# A helical minibinder against the ribosomal silencing factor RsfS

A tryptophan on a β-strand marked the middle of this binding site on RsfS, the ribosomal silencing factor from Acidobacteriota. Aromatic side chains flanked it, and charged ones lined the rim.

Target sequence: MEPTQEKSLEPRPTEVVIEDNEAQKRTTPFADLDAPVKLAIECASEKKAFDIKALDLREIASFTEFFIVCSGANTRQAQAISDEINERLKKDLNQRAVRIEGYRAAEWILLDYGDFVVHIFEKDAREFYDLERLWRDAKKVELPE

Starting binder, 63 residues: MSEEKKEEMRKKLKEYSKTNKEAKKLLELFDKVMENEKFSNEDQEEILEYLVRKVEDYMRRKQ

Folding the sequences together gives this model.
Amino acid sequence: MEPTQEKSLEPRPTEVVIEDNEAQKRTTPFADLDAPVKLAIECASEKKAFDIKALDLREIASFTEFFIVCSGANTRQAQAISDEINERLKKDLNQRAVRIEGYRAAEWILLDYGDFVVHIFEKDAREFYDLERLWRDAKKVELPE
Amino acid sequence: MSEEKKEEMRKKLKEYSKTNKEAKKLLELFDKVMENEKFSNEDQEEILEYLVRKVEDYMRRKQ
Repeated sequence: MEPTQEKSLEPRPTEVVIEDNEAQKRTTPFADLDAPVKLAIECASEKKAFDIKALDLREIASFTEFFIVCSGANTRQAQAISDEINERLKKDLNQRAVRIEGYRAAEWILLDYGDFVVHIFEKDAREFYDLERLWRDAKKVELPE
Repeated sequence: MSEEKKEEMRKKLKEYSKTNKEAKKLLELFDKVMENEKFSNEDQEEILEYLVRKVEDYMRRKQ
């Protein structure tokens, strides 16, 4: 009868799952993150970092397991975000970065905790370095808000 | 750090990038840092050293 009918529906389940199976492949629940990673994301949000993203590198055999990438509106805010993360991970979780780089100019500050790295960019630098494009093969983490 | 040293670091990173996709990404970042005229020389050097060392340590552990 018809093309009308439904057979056009045949791949429905596939289409639902689908279509963009990328959403399922690409996302890691926030609940799966270890406490230090969660706390770093919370600190960035509390200091008003914007465009906070987390990338899950565990399946691509990278040199770390997660990236947190976020922006400050200017270099002073980037430093404030860095300071908050550094202090709160020390005080609440007794965890210290193994390396902190780029703090003085604060165009790109990184805090390397070994198992994850926090990248804090002044807003224009974020687009220039484009880490999310370089790690497009990583899964995205679902963040609150 | 001298320009000669930066080129030496780049050569190391390029060699690793032939066989490792993550090293290739870090080489691209290295080149972006070299291109960025807004970095102070000090911050540039710190980040360049970090990138190379990260790859060296990572490749050593994967062997």

The tryptophan was target W108. The binder's second helix lay against target Y129, L134 and W135, while its third crossed the strands and reached target F63. Nothing was tested at the bench: structures and changes in binding were all computed. Each variant was compared with its parent, the best design up to that point.

## N36F/D43L

Binder N36 touched target F128 and hydrogen-bonded to Y129, while binder D43 met target G102 and hydrogen-bonded to the A105 backbone. Predicted binding was sharply reduced, and the variant could not be placed reliably. Neither new side chain could make those hydrogen bonds, a plausible cost that could not be assigned to one position.

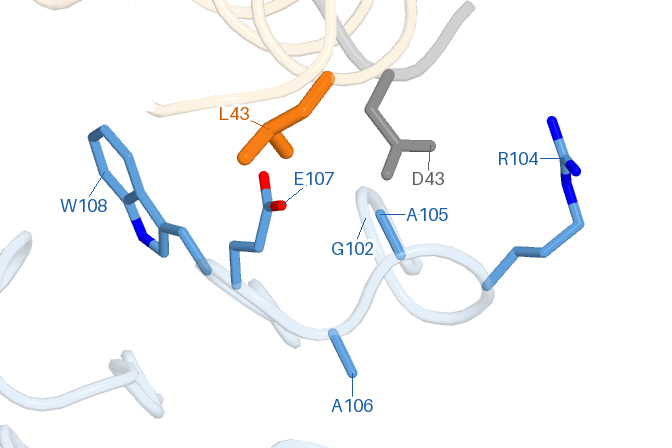
D43L near target G102 and A105, with the old side chain gray, the new one orange and target residues blue. Only one of the repeated predictions is pictured each time, with dashes for its possible hydrogen bonds; the text counts only contacts that most of the models share.

## D43N/Y50D

Binder D43 held the target's A105 backbone, and binder Y50 lay across target R99, E101 and L110, hydrogen-bonding to D112. The pair left predicted binding essentially unchanged. N43 kept only the G102 contact, while D50 formed a salt bridge with R99 but sat near the like-charged D112. The bridge may have offset the losses, and neither the tyrosine ring nor the A105 bond appeared essential.

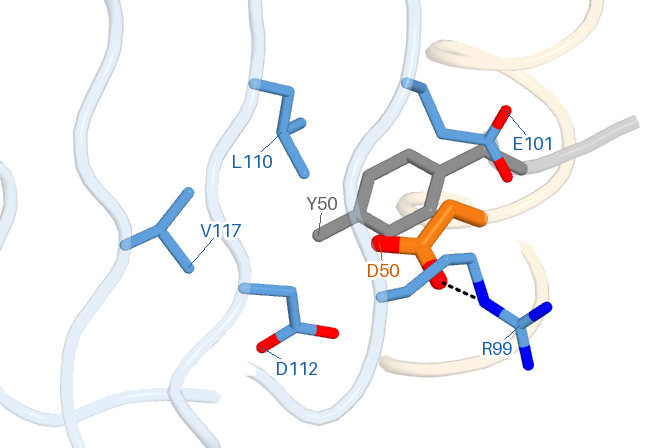
Y50D with target R99, E101, L110 and D112.

## L29P/E42Q

Binder L29 nestled among target W108, Y129, L131, L134 and W135, and binder E42 formed a salt bridge with target R104. A large reduction in predicted binding followed, with no dependable model of the complex. Proline probably disrupted the second helix at its hydrophobic center, although losing the charge at 42 may have contributed.

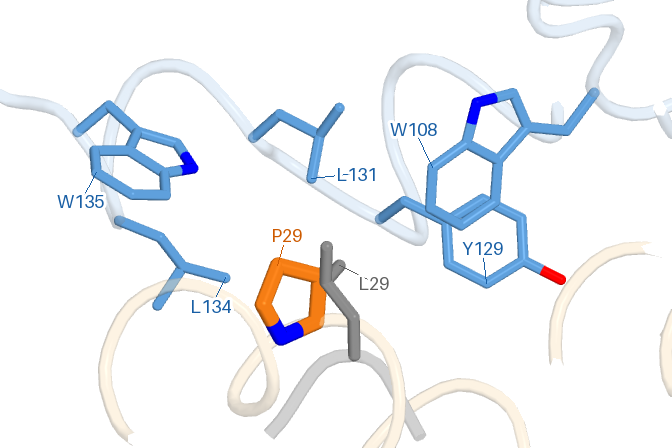
L29P among target W108, Y129, L131, L134 and W135.

## E46Y/Y58V

Binder E46 sat near the like-charged target E101. Binder Y58 rested on target S62 and F63 and hydrogen-bonded to the A61 backbone. Predicted binding stayed about the same. Y46 only grazed R99 and E101, and V58 retained contact with F63. Either both changes mattered little, or relief of repulsion balanced the lost hydrogen bond.

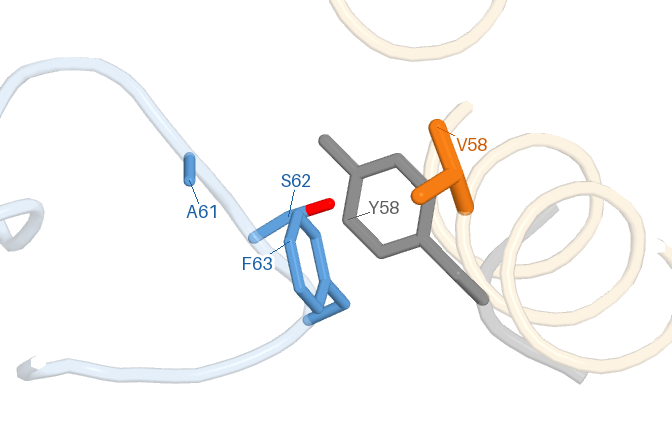
Y58V beside target A61, S62 and F63.

## E22R/E46Q

Binder E22 hydrogen-bonded to target S62 and W135 near D137, and binder E46 lay close to target E101. Together the substitutions greatly reduced predicted binding and left the binder's position uncertain. Each removed an apparent repulsion, so simple charge matching did not explain the result.

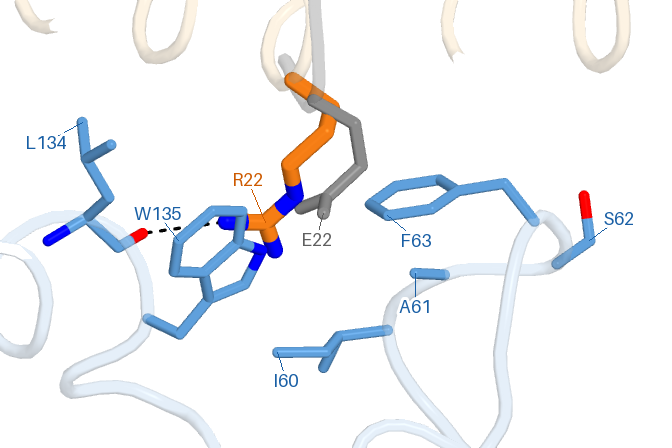
E22R near target S62, F63 and W135.

## K54P

Binder K54 lay against target F63 and formed a salt bridge with D112. With proline there, predicted binding was reduced. P54 still touched F63, but the bridge was gone and binder E22 lost its hold on target S62. Both the missing charge and strain in the third helix were plausible causes.

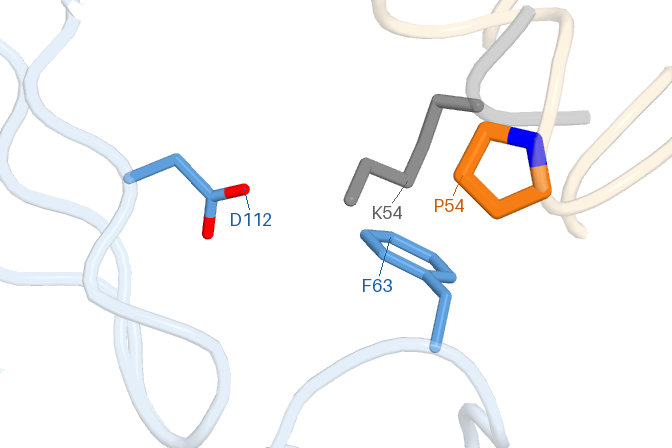
K54P with target F63 and D112.

## E22L/E35L

Binder E22 made hydrogen bonds to target S62 and W135, whereas binder E35 merely brushed target F128. No appreciable change in predicted binding resulted. L22 settled against S62 and F63, and L35 remained peripheral. Nonpolar contact apparently could stand in for the hydrogen bonds at 22.

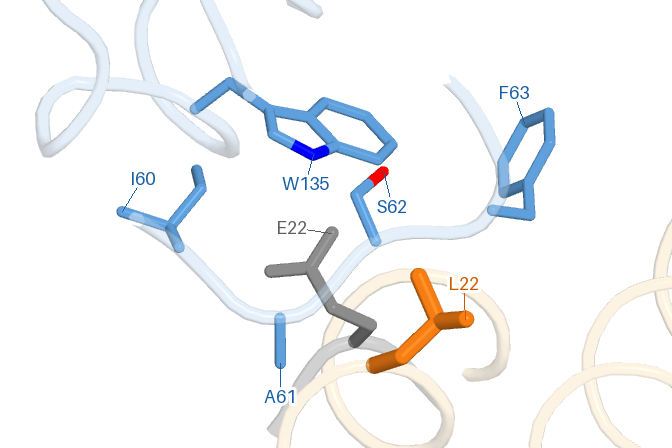
E22L beside target S62, F63 and W135.

## K25E/E28K

Binder K25 touched target L134 and W135 and paired with D137, while binder E28 touched L134. After the charge swap, predicted binding was about level with the parent's. Both new residues contacted L134, and binder K21 took over the salt bridge to D137, which may have cushioned the change.

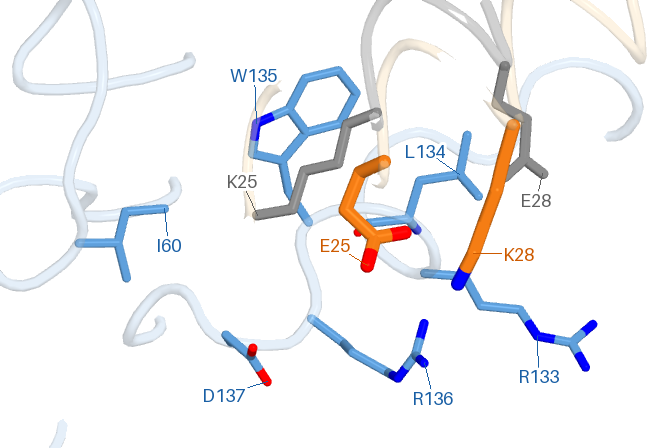
K25E/E28K along target L134, W135 and D137.

## K32F/E46Q

Binder K32 lay along target F128 and Y129 and hydrogen-bonded to the F128 backbone; binder E46 faced target E101. Predicted binding was heavily reduced, and no trustworthy arrangement emerged. Phenylalanine could not supply lysine's hydrogen bond and may have crowded the target's rings. E46Q was never tested alone, however, so the cause stayed open.

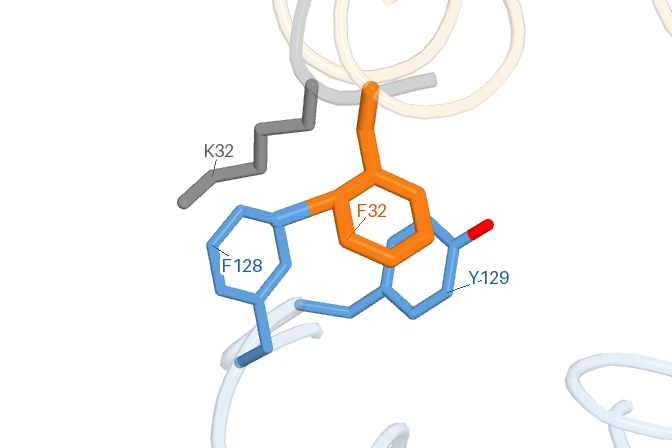
K32F next to target F128 and Y129.

## E22K/L26Y

Binder E22 bridged target S62 and W135, and binder L26 fitted against F63 and W135. This variant showed strongly reduced predicted binding. Both new residues touched only W135, while binder K54 lost target F63 and binder Y58 lost its bond to target A61. The longer lysine, the bulkier tyrosine or both may have pushed the binder off this loop.

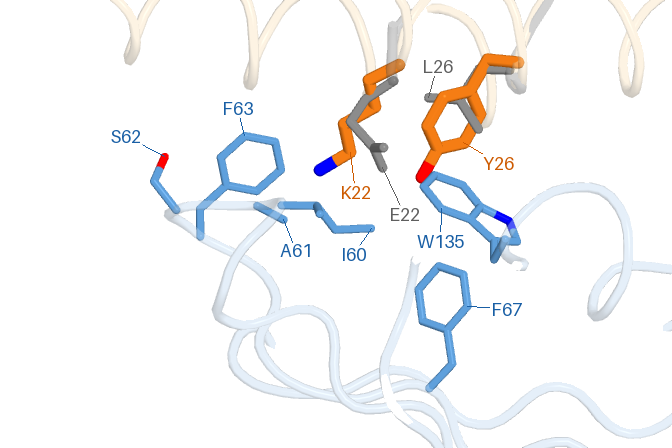
E22K/L26Y near target S62, F63 and W135.

## E22R

Here binder E22, the hydrogen-bond partner of target S62 and W135, was replaced alone. Predicted binding was again reduced by a wide margin, without a credible bound structure. Arginine was therefore sufficient for a loss like that of E22R/E46Q. Since leucine had been tolerated and the lysine variant had fared badly, the position seemed to disfavor long, positive side chains rather than require an acid, despite the nearby target D137.

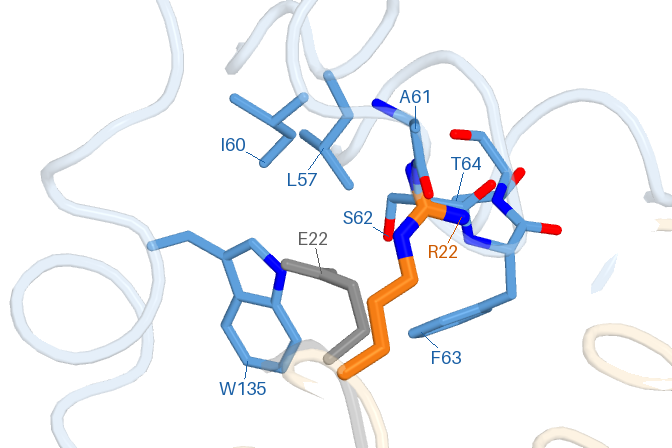
E22R laid onto the earlier design's pose, with target S62, F63 and W135.

## E46D

Binder E46, close to the like-charged target E101, was shortened by one methylene. Predicted binding improved, and the variant became the parent. D46 remained near E101, while binder F39 gained contact with target D124 and binder Y58 with target A61. The shorter side chain may have let the binder settle differently, but its own contacts did not explain the gain.

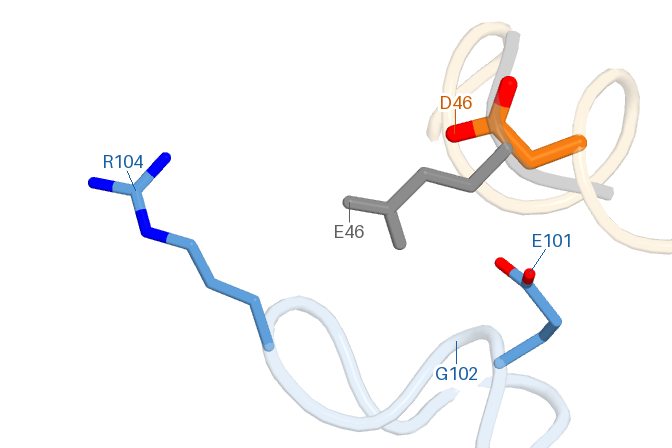
E46D near target E101, G102 and R104.

## N36G/S40R

In the new parent's loop, binder N36 touched target F128, and the backbone of binder S40 hydrogen-bonded to target E107. Predicted binding was effectively unchanged. G36 scarcely reached F128 and R40 found no lasting partner, but binder N41 picked up a hydrogen bond to E107. The loop seemed able to redistribute its contacts.

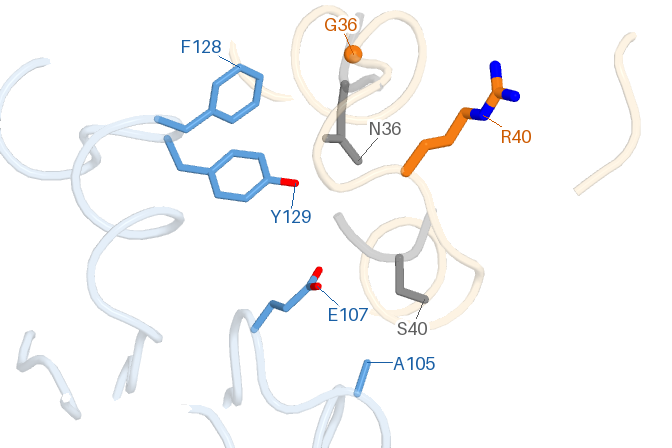
N36G/S40R with target E107, F128 and Y129.

## Y50H/V55L

Binder Y50 covered target R99, E101 and L110 and hydrogen-bonded to D112, while binder V55 touched target F63. An improvement in predicted binding made this variant the next parent, with E46D retained. H50 kept the R99 contact and the D112 bond, and L55 stayed against F63. Binder Q44 gained contact with target W108, and binder K54 drew closer to D112. A smaller polar ring may have suited the charged strands, and leucine may have fitted F63 better or stabilized the helix, but their effects were not separated.

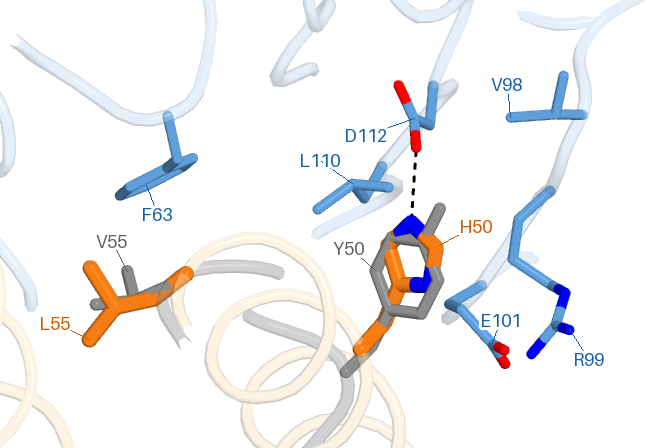
Y50H/V55L with target F63, R99 and D112.

## K38Q/Q44H

Binder K38 formed a salt bridge with target D124, and binder Q44 lay against target W108 and Y129. These substitutions made little difference to predicted binding. Q38 lost the bridge and only skimmed F128, whereas H44 kept both aromatic contacts and added a hydrogen bond to Y129. The gain and loss may have canceled.

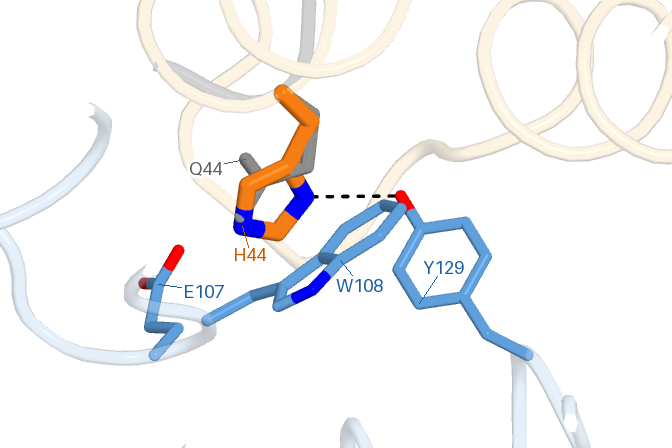
Q44H beside target W108 and Y129.

## V33R/L51N

Binder V33 touched target Y129, and binder L51 sat against target F63 and L110. Predicted binding was drastically reduced, and the complex could not be modelled with confidence. Both substitutions put polar groups on the binder's hydrophobic face, where shedding water was probably costly, though either could have dominated.

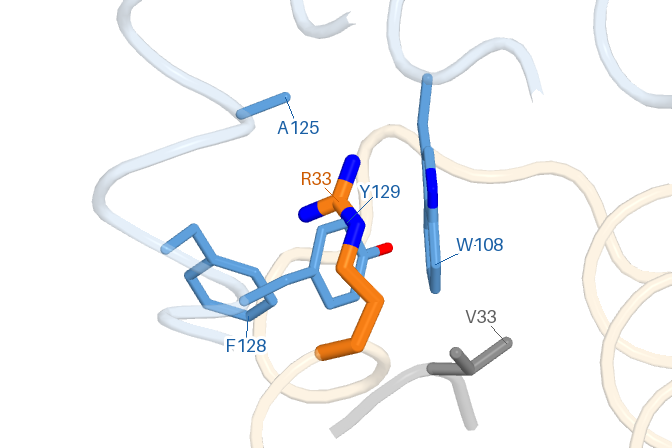
V33R laid onto the earlier design's pose, with target W108, F128 and Y129.

## K25M/I47F

Binder K25 contacted target L134 and W135 and paired with D137; binder I47 rested on target E101, W108 and L110. The result was a steep reduction in predicted binding. M25 and F47 kept the same packing partners, but the D137 bridge disappeared, as did those from binder K38 to target D124 and binder E42 to target R104. Because K25E/E28K had been tolerated, the larger ring at 47 was the likelier cause, perhaps by shifting the binder, but it was not tested alone.

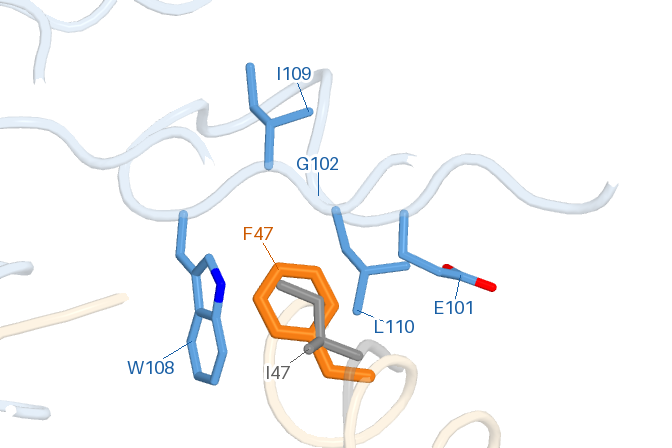
I47F against target E101, W108 and L110.

## The resulting design

The best design carried E46D/Y50H/V55L. Its predicted binding was improved over the start, and its interface was modelled with confidence.

Final sequence: MSEEKKEEMRKKLKEYSKTNKEAKKLLELFDKVMENEKFSNEDQEDILEHLVRKLEDYMRRKQ

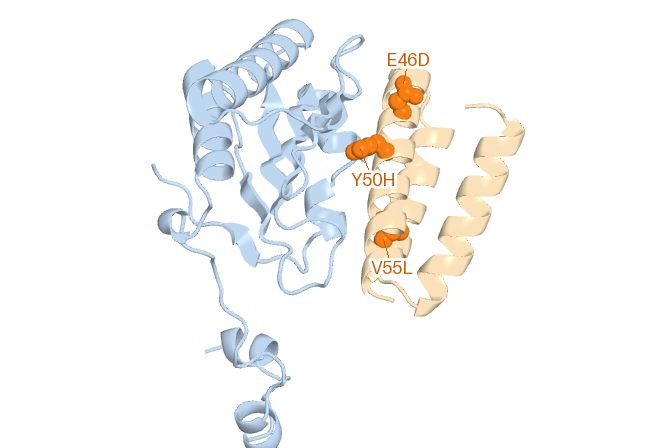
The final complex, with the target pale blue, the binder pale orange and side chains that differ from the start as orange spheres.

## What the predictions favored

The predictions favored a continuous aliphatic face against the target's hydrophobic patch: binder L29 and V33 by Y129, L29 and I47 on W108, and L26, L51 and L55 around F63. Binder F39 extended this face toward target F128. Variants with larger aromatics at 26 or 47, or polar residues at both 33 and 51, fared badly, although each involved paired substitutions.

Over the charged strands, the preferred binder residues were aspartate at 46, histidine at 50 (introduced together with L55) and lysine at 54, the last two engaging target D112. Binder position 22 accepted glutamate or leucine beside target S62. Lysine at 32 and glutamate at 42 remained the safer choices, while positions 25, 28, 38, 40, 44 and 58 allowed some variation.

The predictions argued against proline in either contact helix and against long, positive side chains at 22. They also called for caution with glutamine at 46 and with bulky nonpolar residues at 32, 36 and 43, all of which appeared only in variants with greatly reduced predicted binding.